# Designing a minibinder for a Campylobacter geochelonis integrase

The surface this binder covers has two main parts: a largely nonpolar helical face near the start of the target sequence, and a patch of aromatic side chains bordered by polar and basic groups. The target is a site-specific recombinase of the phage integrase family from Campylobacter geochelonis, possibly a single domain of it.

Target sequence: MSQSLAPKSILSALSYANSAFKLAQKQGVITQNPVEFAKKPKATSTSKNIFSLSTIKKLLTHATGELKTFLYIAFFTGARCGEILALSKADIDFKTDNLSINKNQTRFELTTPKNGKSRDIYLLKPLKTYLLSLNLPDDKLFTMDYFKIYYEYKKLLKKLNLAPSGLHSTRHTFASILLQKRVNSPLIAKMLGHSSTGLVERTYGHFLKDKNDLKMLNSAFKQTA

Starting binder, 63 residues: GKEERMEAIYKVLVALEKAFKKASGSPTLDDRETFAVYDVVFALLEAFGLDPLDYSAYMKRVD

Predicted structure:
């Protein structure tokens, strides 16, 4: 199955809605078809929205409640939205600094993670400190679902006068920061749940800009000269 | 009335969300397609002056 771009998904969803609302209008249930006058969502680029460190700090400072907890986990693990929403307190091991990603919660069902594989990842210090400052629920961390989290996230971006972006931007930002800091690709792949480094390099490799390539290569052999 | 119109709108939006759920029998983590559908739902609710949180509560009740 070929993967659709966000613009195609928007157009397909609008087409479906238009047909359904036209039928409802013909049946006299509604008087106007909202597709004809709704402010249509703008297509966004799929791969270019990452947050700067200062923007991350701004988001984390101004977020409240479950959205704040969600963003802390998203920015410091790179986990997908459904993986985060499925987390329980038992998945977090504060003694060994590990977090288990073993479930995915959509609006409709609780399932296994993408690719069907659980993973154990590291609990980074900023996230550990934040989570320890909370009175975590005994079981599931979140009562909000995909729809509510995305709605609250969009409201936060608008409140802070930040450009619209999808929730996948947190995962892109996590990977981009680690690549820019020269964290090895196998470790990044482990955190993201990728089966190989190739996917990391294909998806995020453009953040390894070539301006300092010669300096970096020379640095690898500095002690030899 | 108002309640019948609102429920008809909600029913269409619930059907929209279900129609764009990934293929049955295989869970998916493709958030981008899901959130594109949510952007459409938000826009249509706004066009009717309806609160997305009220719609979300309706969907939970009928699911």
């Amino acid at each position: 199955m070929s993967q659709s771009l966000a613009p195609k998904s928007i157009l397909s969803a609008l087409s479906y809605a238009n047909s359904a609302f036209k039928l409802a209008q013909k049946q006299g249930v509604i008087t106007q078809n909202p597709v004809e006058f709704a402010k249509k969502p703008k297509a966004t680029s799929t791969s270019k929205n990452i947050f700067s460190l200062s923007t991350i700090k701004k988001l984390l400072t101004h977020a409240t409640g479950e959205l704040k907890t969600f963003l802390y986990i998203a920015f410091f693990t790179g986990a997908r939205c459904g993986e985060i929403l499925a987390l329980s307190k038992a998945d977090i091991d504060f003694k060994t600094d590990n977090l288990s990603i073993n479930k995915n919660q959509t609006r409709f069902e609780l399932t296994t993670p993408k690719n069907g594989k659980s993973r154990d990842i590291y609990l980074l210090k900023p996230l550990k400190t934040y989570l320890l400052s909370l009175n975590l629920p005994d079981d599931k961390l979140f009562t909000m679902d995909y729809f509510k989290i995305y709605y609250e996230y969009k409201k936060l971006l608008k409140k802070l006068n930040l450009a619209p972006s999808g929730l996948h931007s947190t995962r892109h930002t996590f990977a981009s920061i680690l690549l820019q800091k020269r964290v090895n690709s196998p470790l990044i792949a482990k955190m993201l749940g990728h089966s190989s480094t190739g996917l990391v390099e294909r998806t995020y490799g453009h953040f390894l800009k070539d301006k300092n390539d010669l300096k970096m290569l020379n640095s690898a052999f500095k002690q030899t000269a | 009335g108002k309640e019948e119109r609102m429920e008809a709108i909600y029913k269409v939006l619930v059907a929209l969300e279900k129609a764009f759920k990934k293929a049955s029998g295989s869970p998916t983590l493709d958030d981008r397609e899901t959130f594109a559908v949510y952007d459409v739902v938000f826009a249509l609710l706004e066009a009717f002056g309806l609160d997305p949180l009220d719609y979300s509560a309706y969907m939970k009740r009928v699911d």

At the outset, binder helix 1 lies against target A13, Y16 and F21 on the nonpolar face. Helix 2 touches both that face and the aromatic patch of Y146, F147, Y150 and Y151, while helix 3 meets F147, K148 and Y151. All structures and binding effects here are computed, not measured. Each design is compared with the parent sequence, meaning the best one so far.

## The nonpolar face and the edge of the aromatic patch

How would you characterise the impact of A36H on the bound state?

Result: The bound state is predicted to be destabilised, so alanine stays. In helix 2, A36 rests against target I10. Histidine keeps that contact and also reaches S9. A polar ring may be a poor partner for I10, though the contacts alone do not explain the loss.

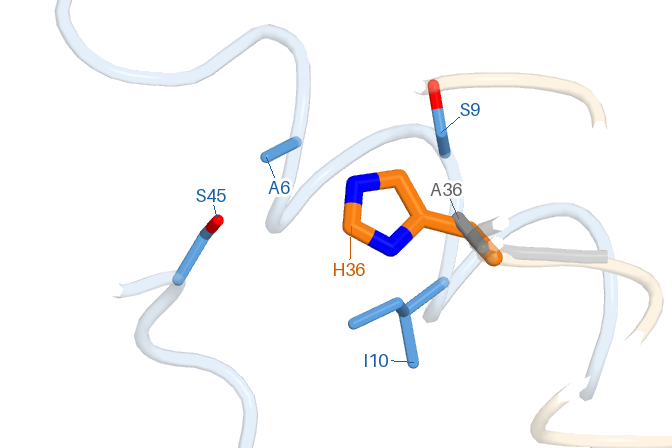
A36H, with the old side chain in gray, the new one in orange, and target A6, S9, I10 and S45 in blue. Throughout, dashed lines are the polar contacts of just the one model drawn; the discussion ignores those that don't recur across predictions.

Does L16K damage the interface?

Result: No, predicted binding holds, and the parent sequence is kept. This helix 1 leucine touches target A13 and Y16, whereas lysine touches Y16 and A20. Its long carbon chain may stand in for leucine's nonpolar surface.

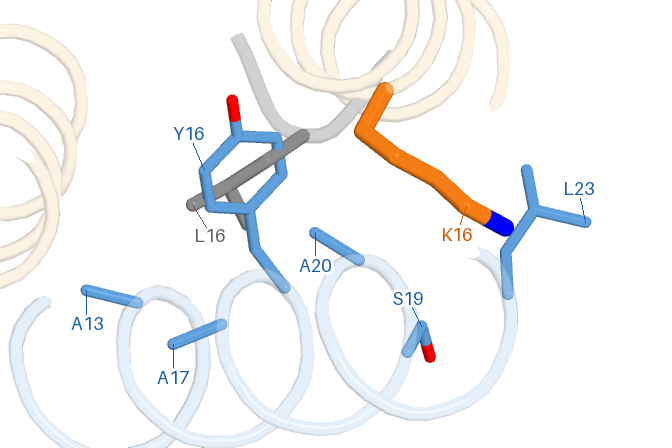
L16K beside target A13, Y16, A17 and A20.

True or false: relative to the parent sequence, L53R favors binding.

Result: False; it is predicted to disfavor binding and is dropped. Either side chain at this helix 3 position lies against target Y151, but arginine brings a positive charge close to target K155. Repulsion is a plausible cause.

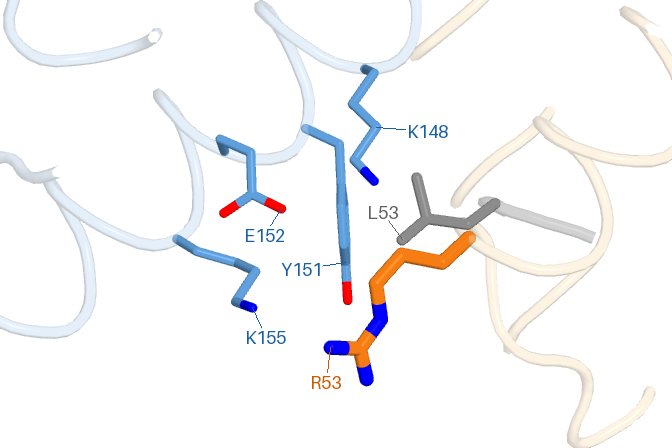
L53R with target K148, Y151, E152 and K155.

Would V12I make a stronger or weaker binder?

Result: Neither; modelled binding is comparable, and valine stays. Both side chains reach from helix 1 to target A20 and F21, so the extra carbon finds no new partner.

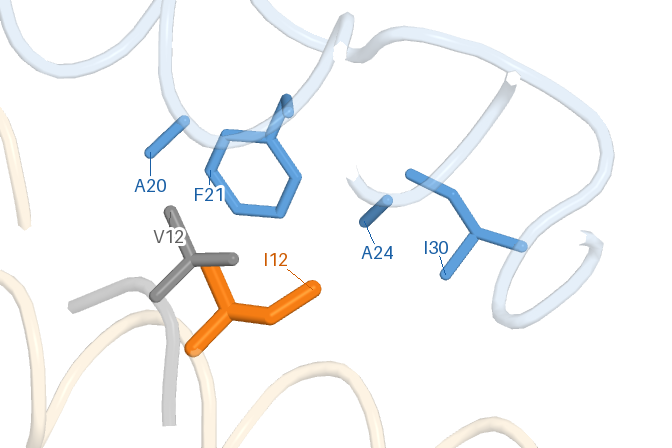
V12I near target A20, F21, A24 and I30.

## The site around target C81 and Y146

What is the expected affinity change for F35W?

Result: A decrease is predicted, and the design is set aside. In helix 2, F35 sits among target C81, Y146, Y150 and L167. Tryptophan gives up C81 and adds G166 and H168, while binder F20 loses target S12 and A13. The larger ring may be hard to fit without disturbing packing elsewhere.

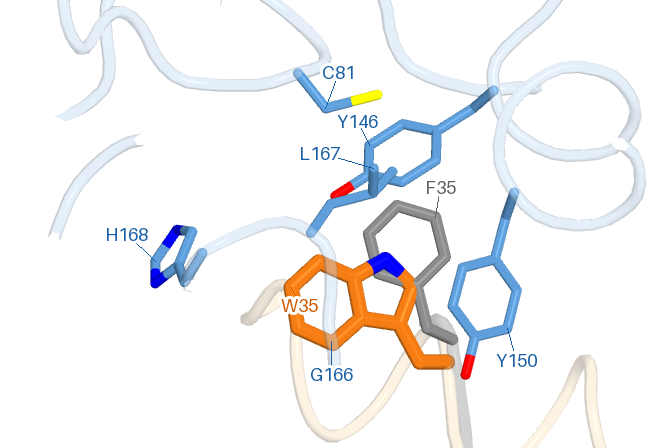
F35W among target C81, Y146, Y150, G166, L167 and H168.

What does D31S do to binding?

Result: It greatly weakens predicted binding, so aspartate stays. Early in helix 2, D31 hydrogen-bonds to target Y146 and to the backbone of C81. Serine makes no lasting contact, and the binder shifts. It is probably too short to replace the carboxylate as an anchor.

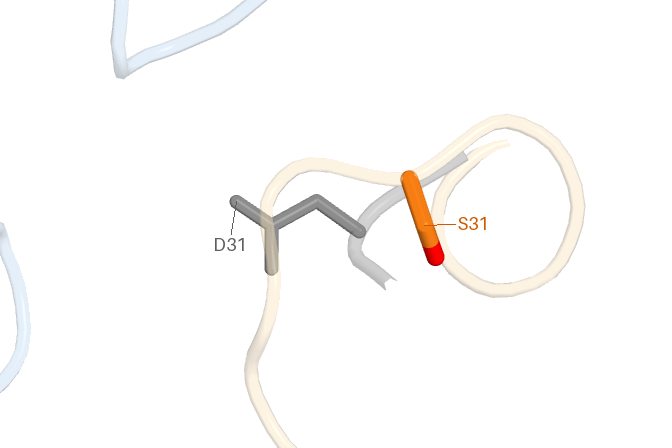
D31S, with the old binder overlaid on the new pose and no target residue near enough to draw.

## The nonpolar face and the loop at target F108

How does A47L affect the bound state?

Result: The modelled complex is destabilised, and the replacement is dropped. A47 in helix 2 touches target F37 and A38, while leucine touches P34 and F37. Helix 1 also loses contacts, including binder I9 with target F21 and binder L16 with target Y16. The added bulk may disturb how the two helices share this face.

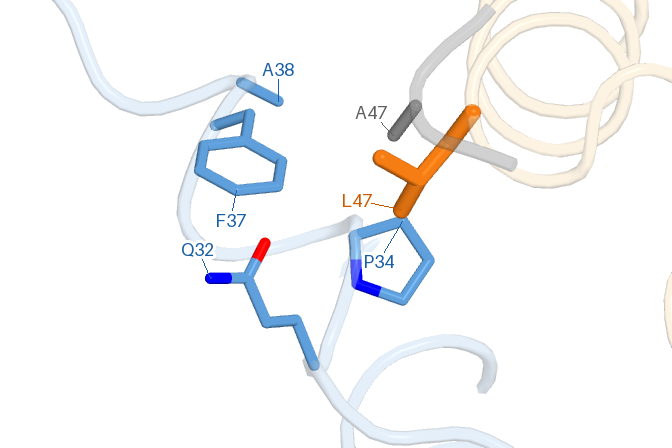
A47L beside target Q32, P34, F37 and A38.

Does K21L harm the interface?

Result: No, binding is expected to hold, and the parent sequence is unchanged. K21 in helix 1 leans on target F108, which leucine only grazes. Neighboring binder K22 picks up contact with that ring, perhaps compensating.

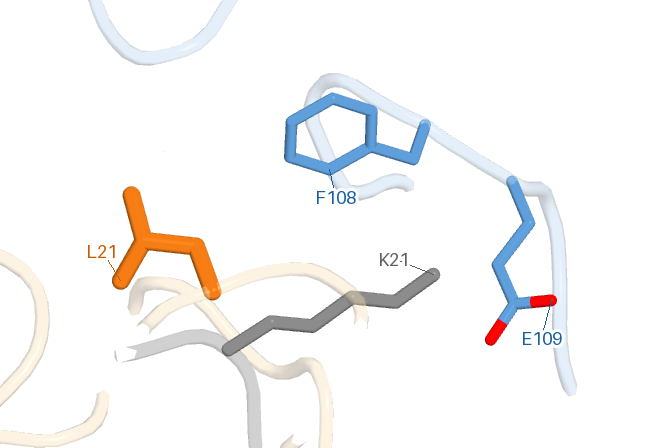
K21L next to target F108 and E109.

True or false: L44G favors binding to the target.

Result: False; computed binding is essentially unaffected, and leucine stays. L44 in helix 2 rests on target P34 and V35, whereas glycine scarcely reaches P34. The binder shifts, its I9 and L13 leaving target F21 while M59 meets target F147 and D63 forms a salt bridge with target R107. These gains may offset the lost packing.

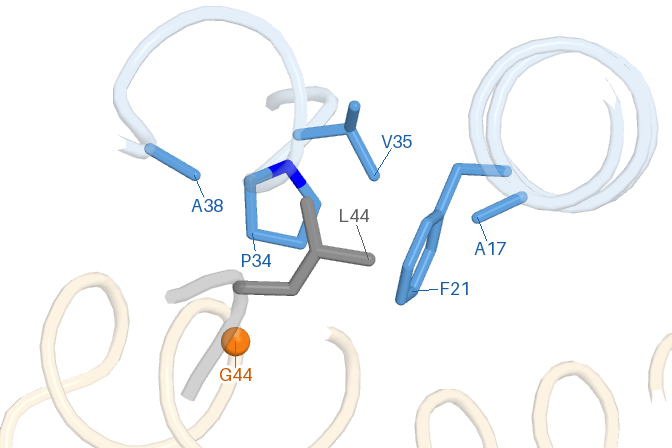
L44G with target A17, F21, P34, V35 and A38.

## Where the early turns of helix 2 meet the target

With F35H, would you call the binder stronger or weaker?

Result: Neither; the prediction is comparable to before, and the design is not carried forward. Histidine keeps target Y146, Y150 and L167, trades C81 for G166, and adds a hydrogen bond to Y146. Binder D31 stops packing against Y146, so gains and losses may cancel.

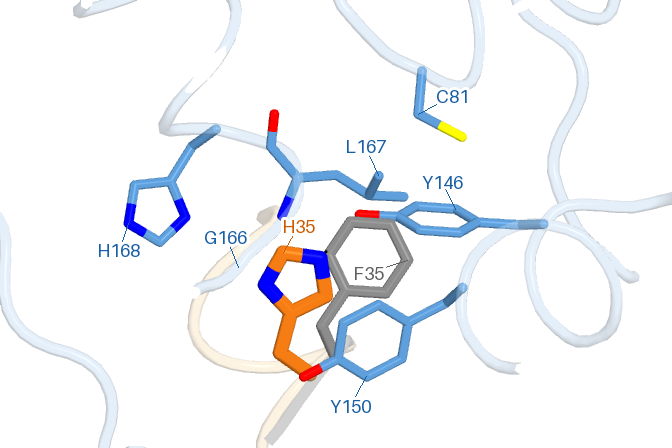
F35H among target C81, Y146, Y150, G166 and L167.

What affinity change would you expect from F35E?

Result: An increase is predicted, and this design becomes the parent sequence. Like phenylalanine, glutamate lies against target Y146, Y150 and L167. It loses C81 but reaches G166 and H168, and it hydrogen-bonds to the side chains of Y146 and H168 and the backbone of L167 and H168. The site appears to offer hydrogen-bond donors that a carboxylate uses better than any of the rings tried. Elsewhere, binder K21 gains a salt bridge with target E109, and binder D31 loses its hydrogen bond to Y146.

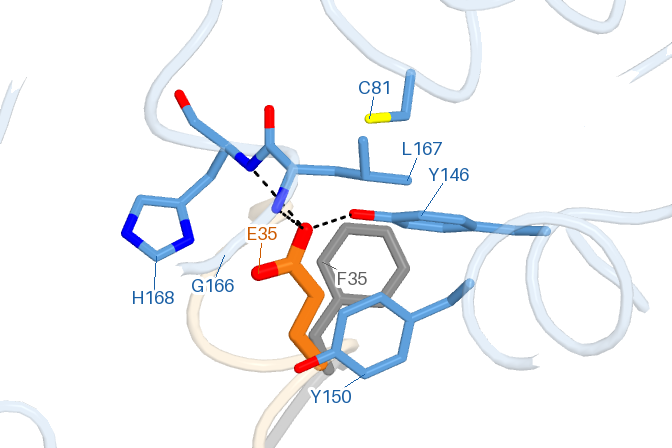
F35E among target Y146, Y150, G166, L167 and H168.

What does A36I do to binding?

Result: It strengthens predicted binding, and the parent sequence now carries F35E+A36I. Alanine touches target I10, yet isoleucine has no persistent target contact. The binder repositions: its I9 leaves target F21 and I30, and its V12 leaves A20. Meanwhile binder M59 meets target F147, and binder D63 forms a salt bridge with R107. The benefit seems indirect, perhaps because the branched side chain favors this different placement.

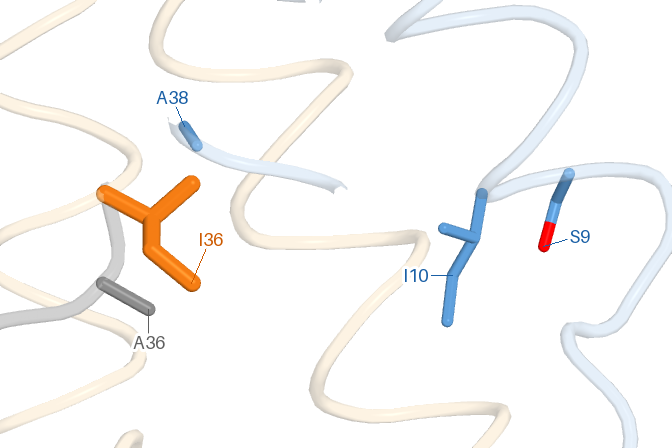
A36I with target S9, I10 and A38.

## Along the later turns of helix 2

How would you describe the effect of L45F on the bound state?

Result: The bound state is computed to be less stable, so leucine stays. L45 only brushes target F147, while phenylalanine settles against it. Binder S56 loses its own contact with F147 and hydrogen-bonds to target D145. Crowding around an already covered ring is possible, but the contacts give no clear cause.

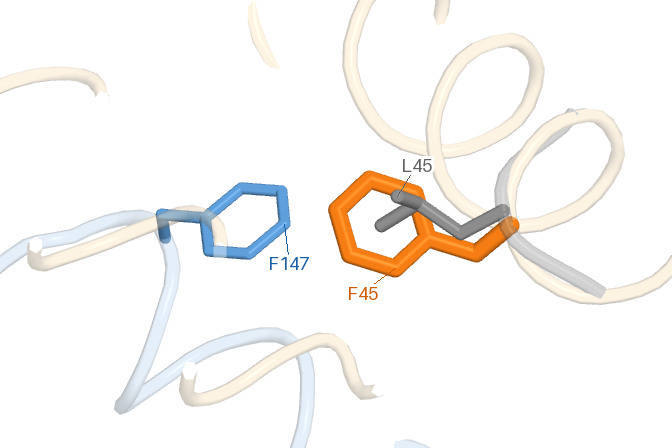
L45F beside target F147, with the old binder overlaid on the new pose.

Would A43V damage the interface?

Result: No, modelled binding holds, and the parent sequence is retained. Alanine now hardly reaches target P34, and valine finds L14. This small nonpolar contact seems to add little.

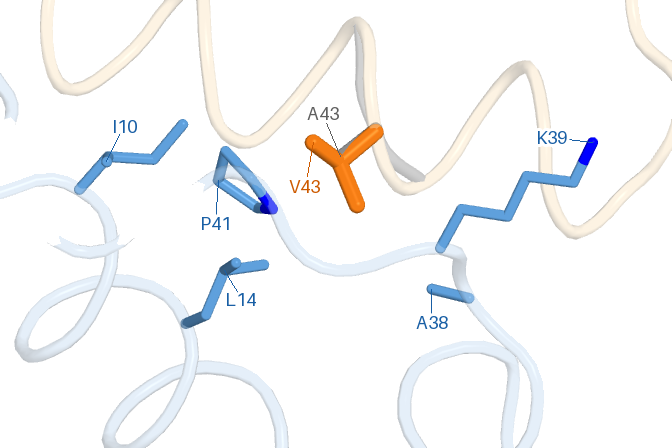
A43V near target I10, L14, A38 and P41, with the old binder overlaid on the new pose.

## Around target H168

True or false: compared with the parent sequence, D31L favors binding.

Result: False; it is expected to disfavor binding and is dropped. Leucine preserves packing with target C81, Y146 and H168. However, the hydrogen bond to the C81 backbone disappears, as does the one between this residue's own backbone and Y146. The binder shifts, and its E35 loses a bond to the H168 backbone. Together with D31S, this suggests that position 31 needs both reach and a hydrogen-bond acceptor.

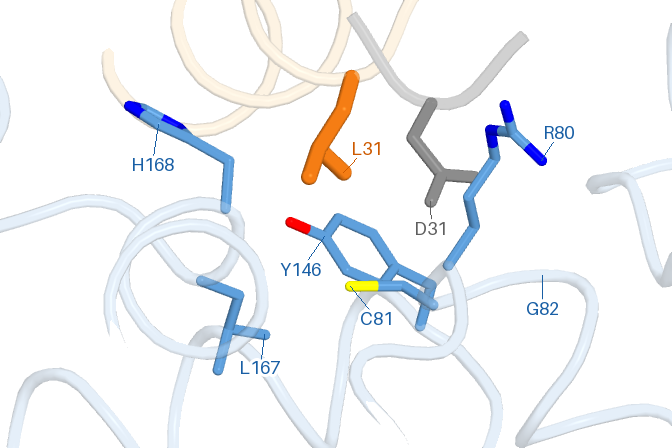
D31L among target R80, C81, G82, Y146 and H168.

Does R32E give a stronger or weaker binder?

Result: Neither; predicted binding is similar, and arginine stays. The pose moves, but both side chains at this helix 2 position lie against target H168. Tolerance of a charge reversal suggests that charge matters little to this contact.

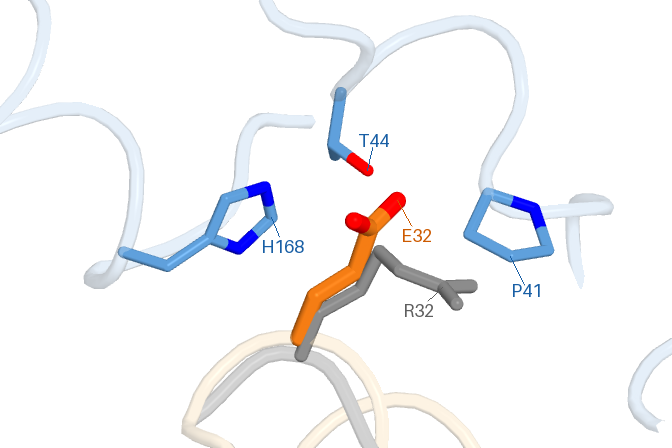
R32E with target P41, T44 and H168.

What is the expected affinity change for E35F?

Result: A large decrease is predicted, so glutamate stays. Restoring phenylalanine keeps contact with target Y150, G166 and H168 but removes this position's hydrogen bonds to Y146, L167 and H168. The binder shifts, and its D31 loses hold of Y146 and H168. With I36 still present, the loss suggests that the parent sequence depends heavily on the glutamate network.

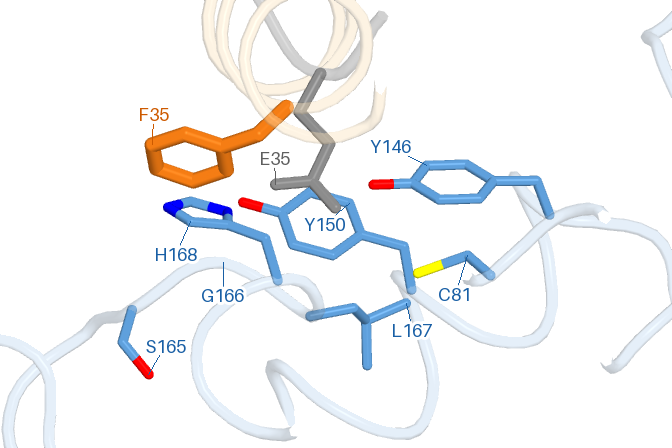
E35F among target Y146, Y150, G166, L167 and H168.

## What this target wants from a binder

The best design overall is F35E+A36I. It is predicted to bind far better than the starting binder, and its interface is modelled with confidence.

Final sequence: GKEERMEAIYKVLVALEKAFKKASGSPTLDDRETEIVYDVVFALLEAFGLDPLDYSAYMKRVD

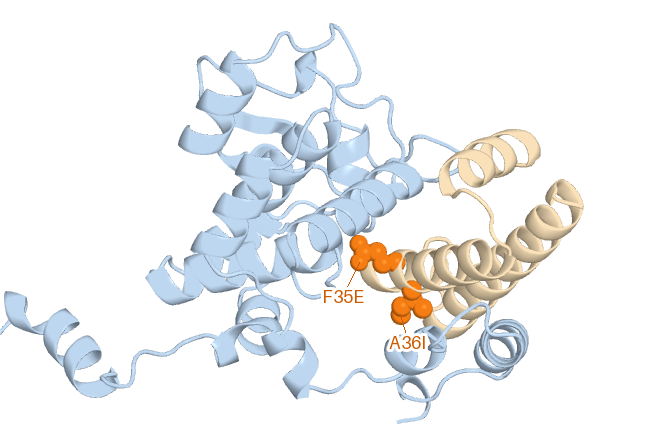
The whole final complex, with the target in pale blue, the binder in pale orange and the F35E+A36I side chains as orange spheres.

The predictions favor two carboxylates on binder helix 2: D31 bonding to the backbone of target C81, and E35 bonding to Y146, H168 and the L167–H168 backbone. At position 36 they prefer isoleucine to alanine, apparently for its effect on placement.

Around these anchors, binder Y38, V41, F42, P52, L53, Y55 and M59 cover the aromatic patch with aromatic and nonpolar side chains. Binder D39 pairs with target K154, and binder E17 and D63 with target R107. Of these supporting positions only 53 is varied, so the others' importance is inferred from contacts. Positions 12, 16, 21, 32, 43 and 44 each tolerate the one replacement tried.

The predictions argue against serine or leucine at 31, a ring in place of glutamate at 35, histidine at 36, phenylalanine at 45, leucine at 47, and arginine at 53 near target K155. On this surface, they reward well-placed hydrogen-bond acceptors more reliably than added bulk.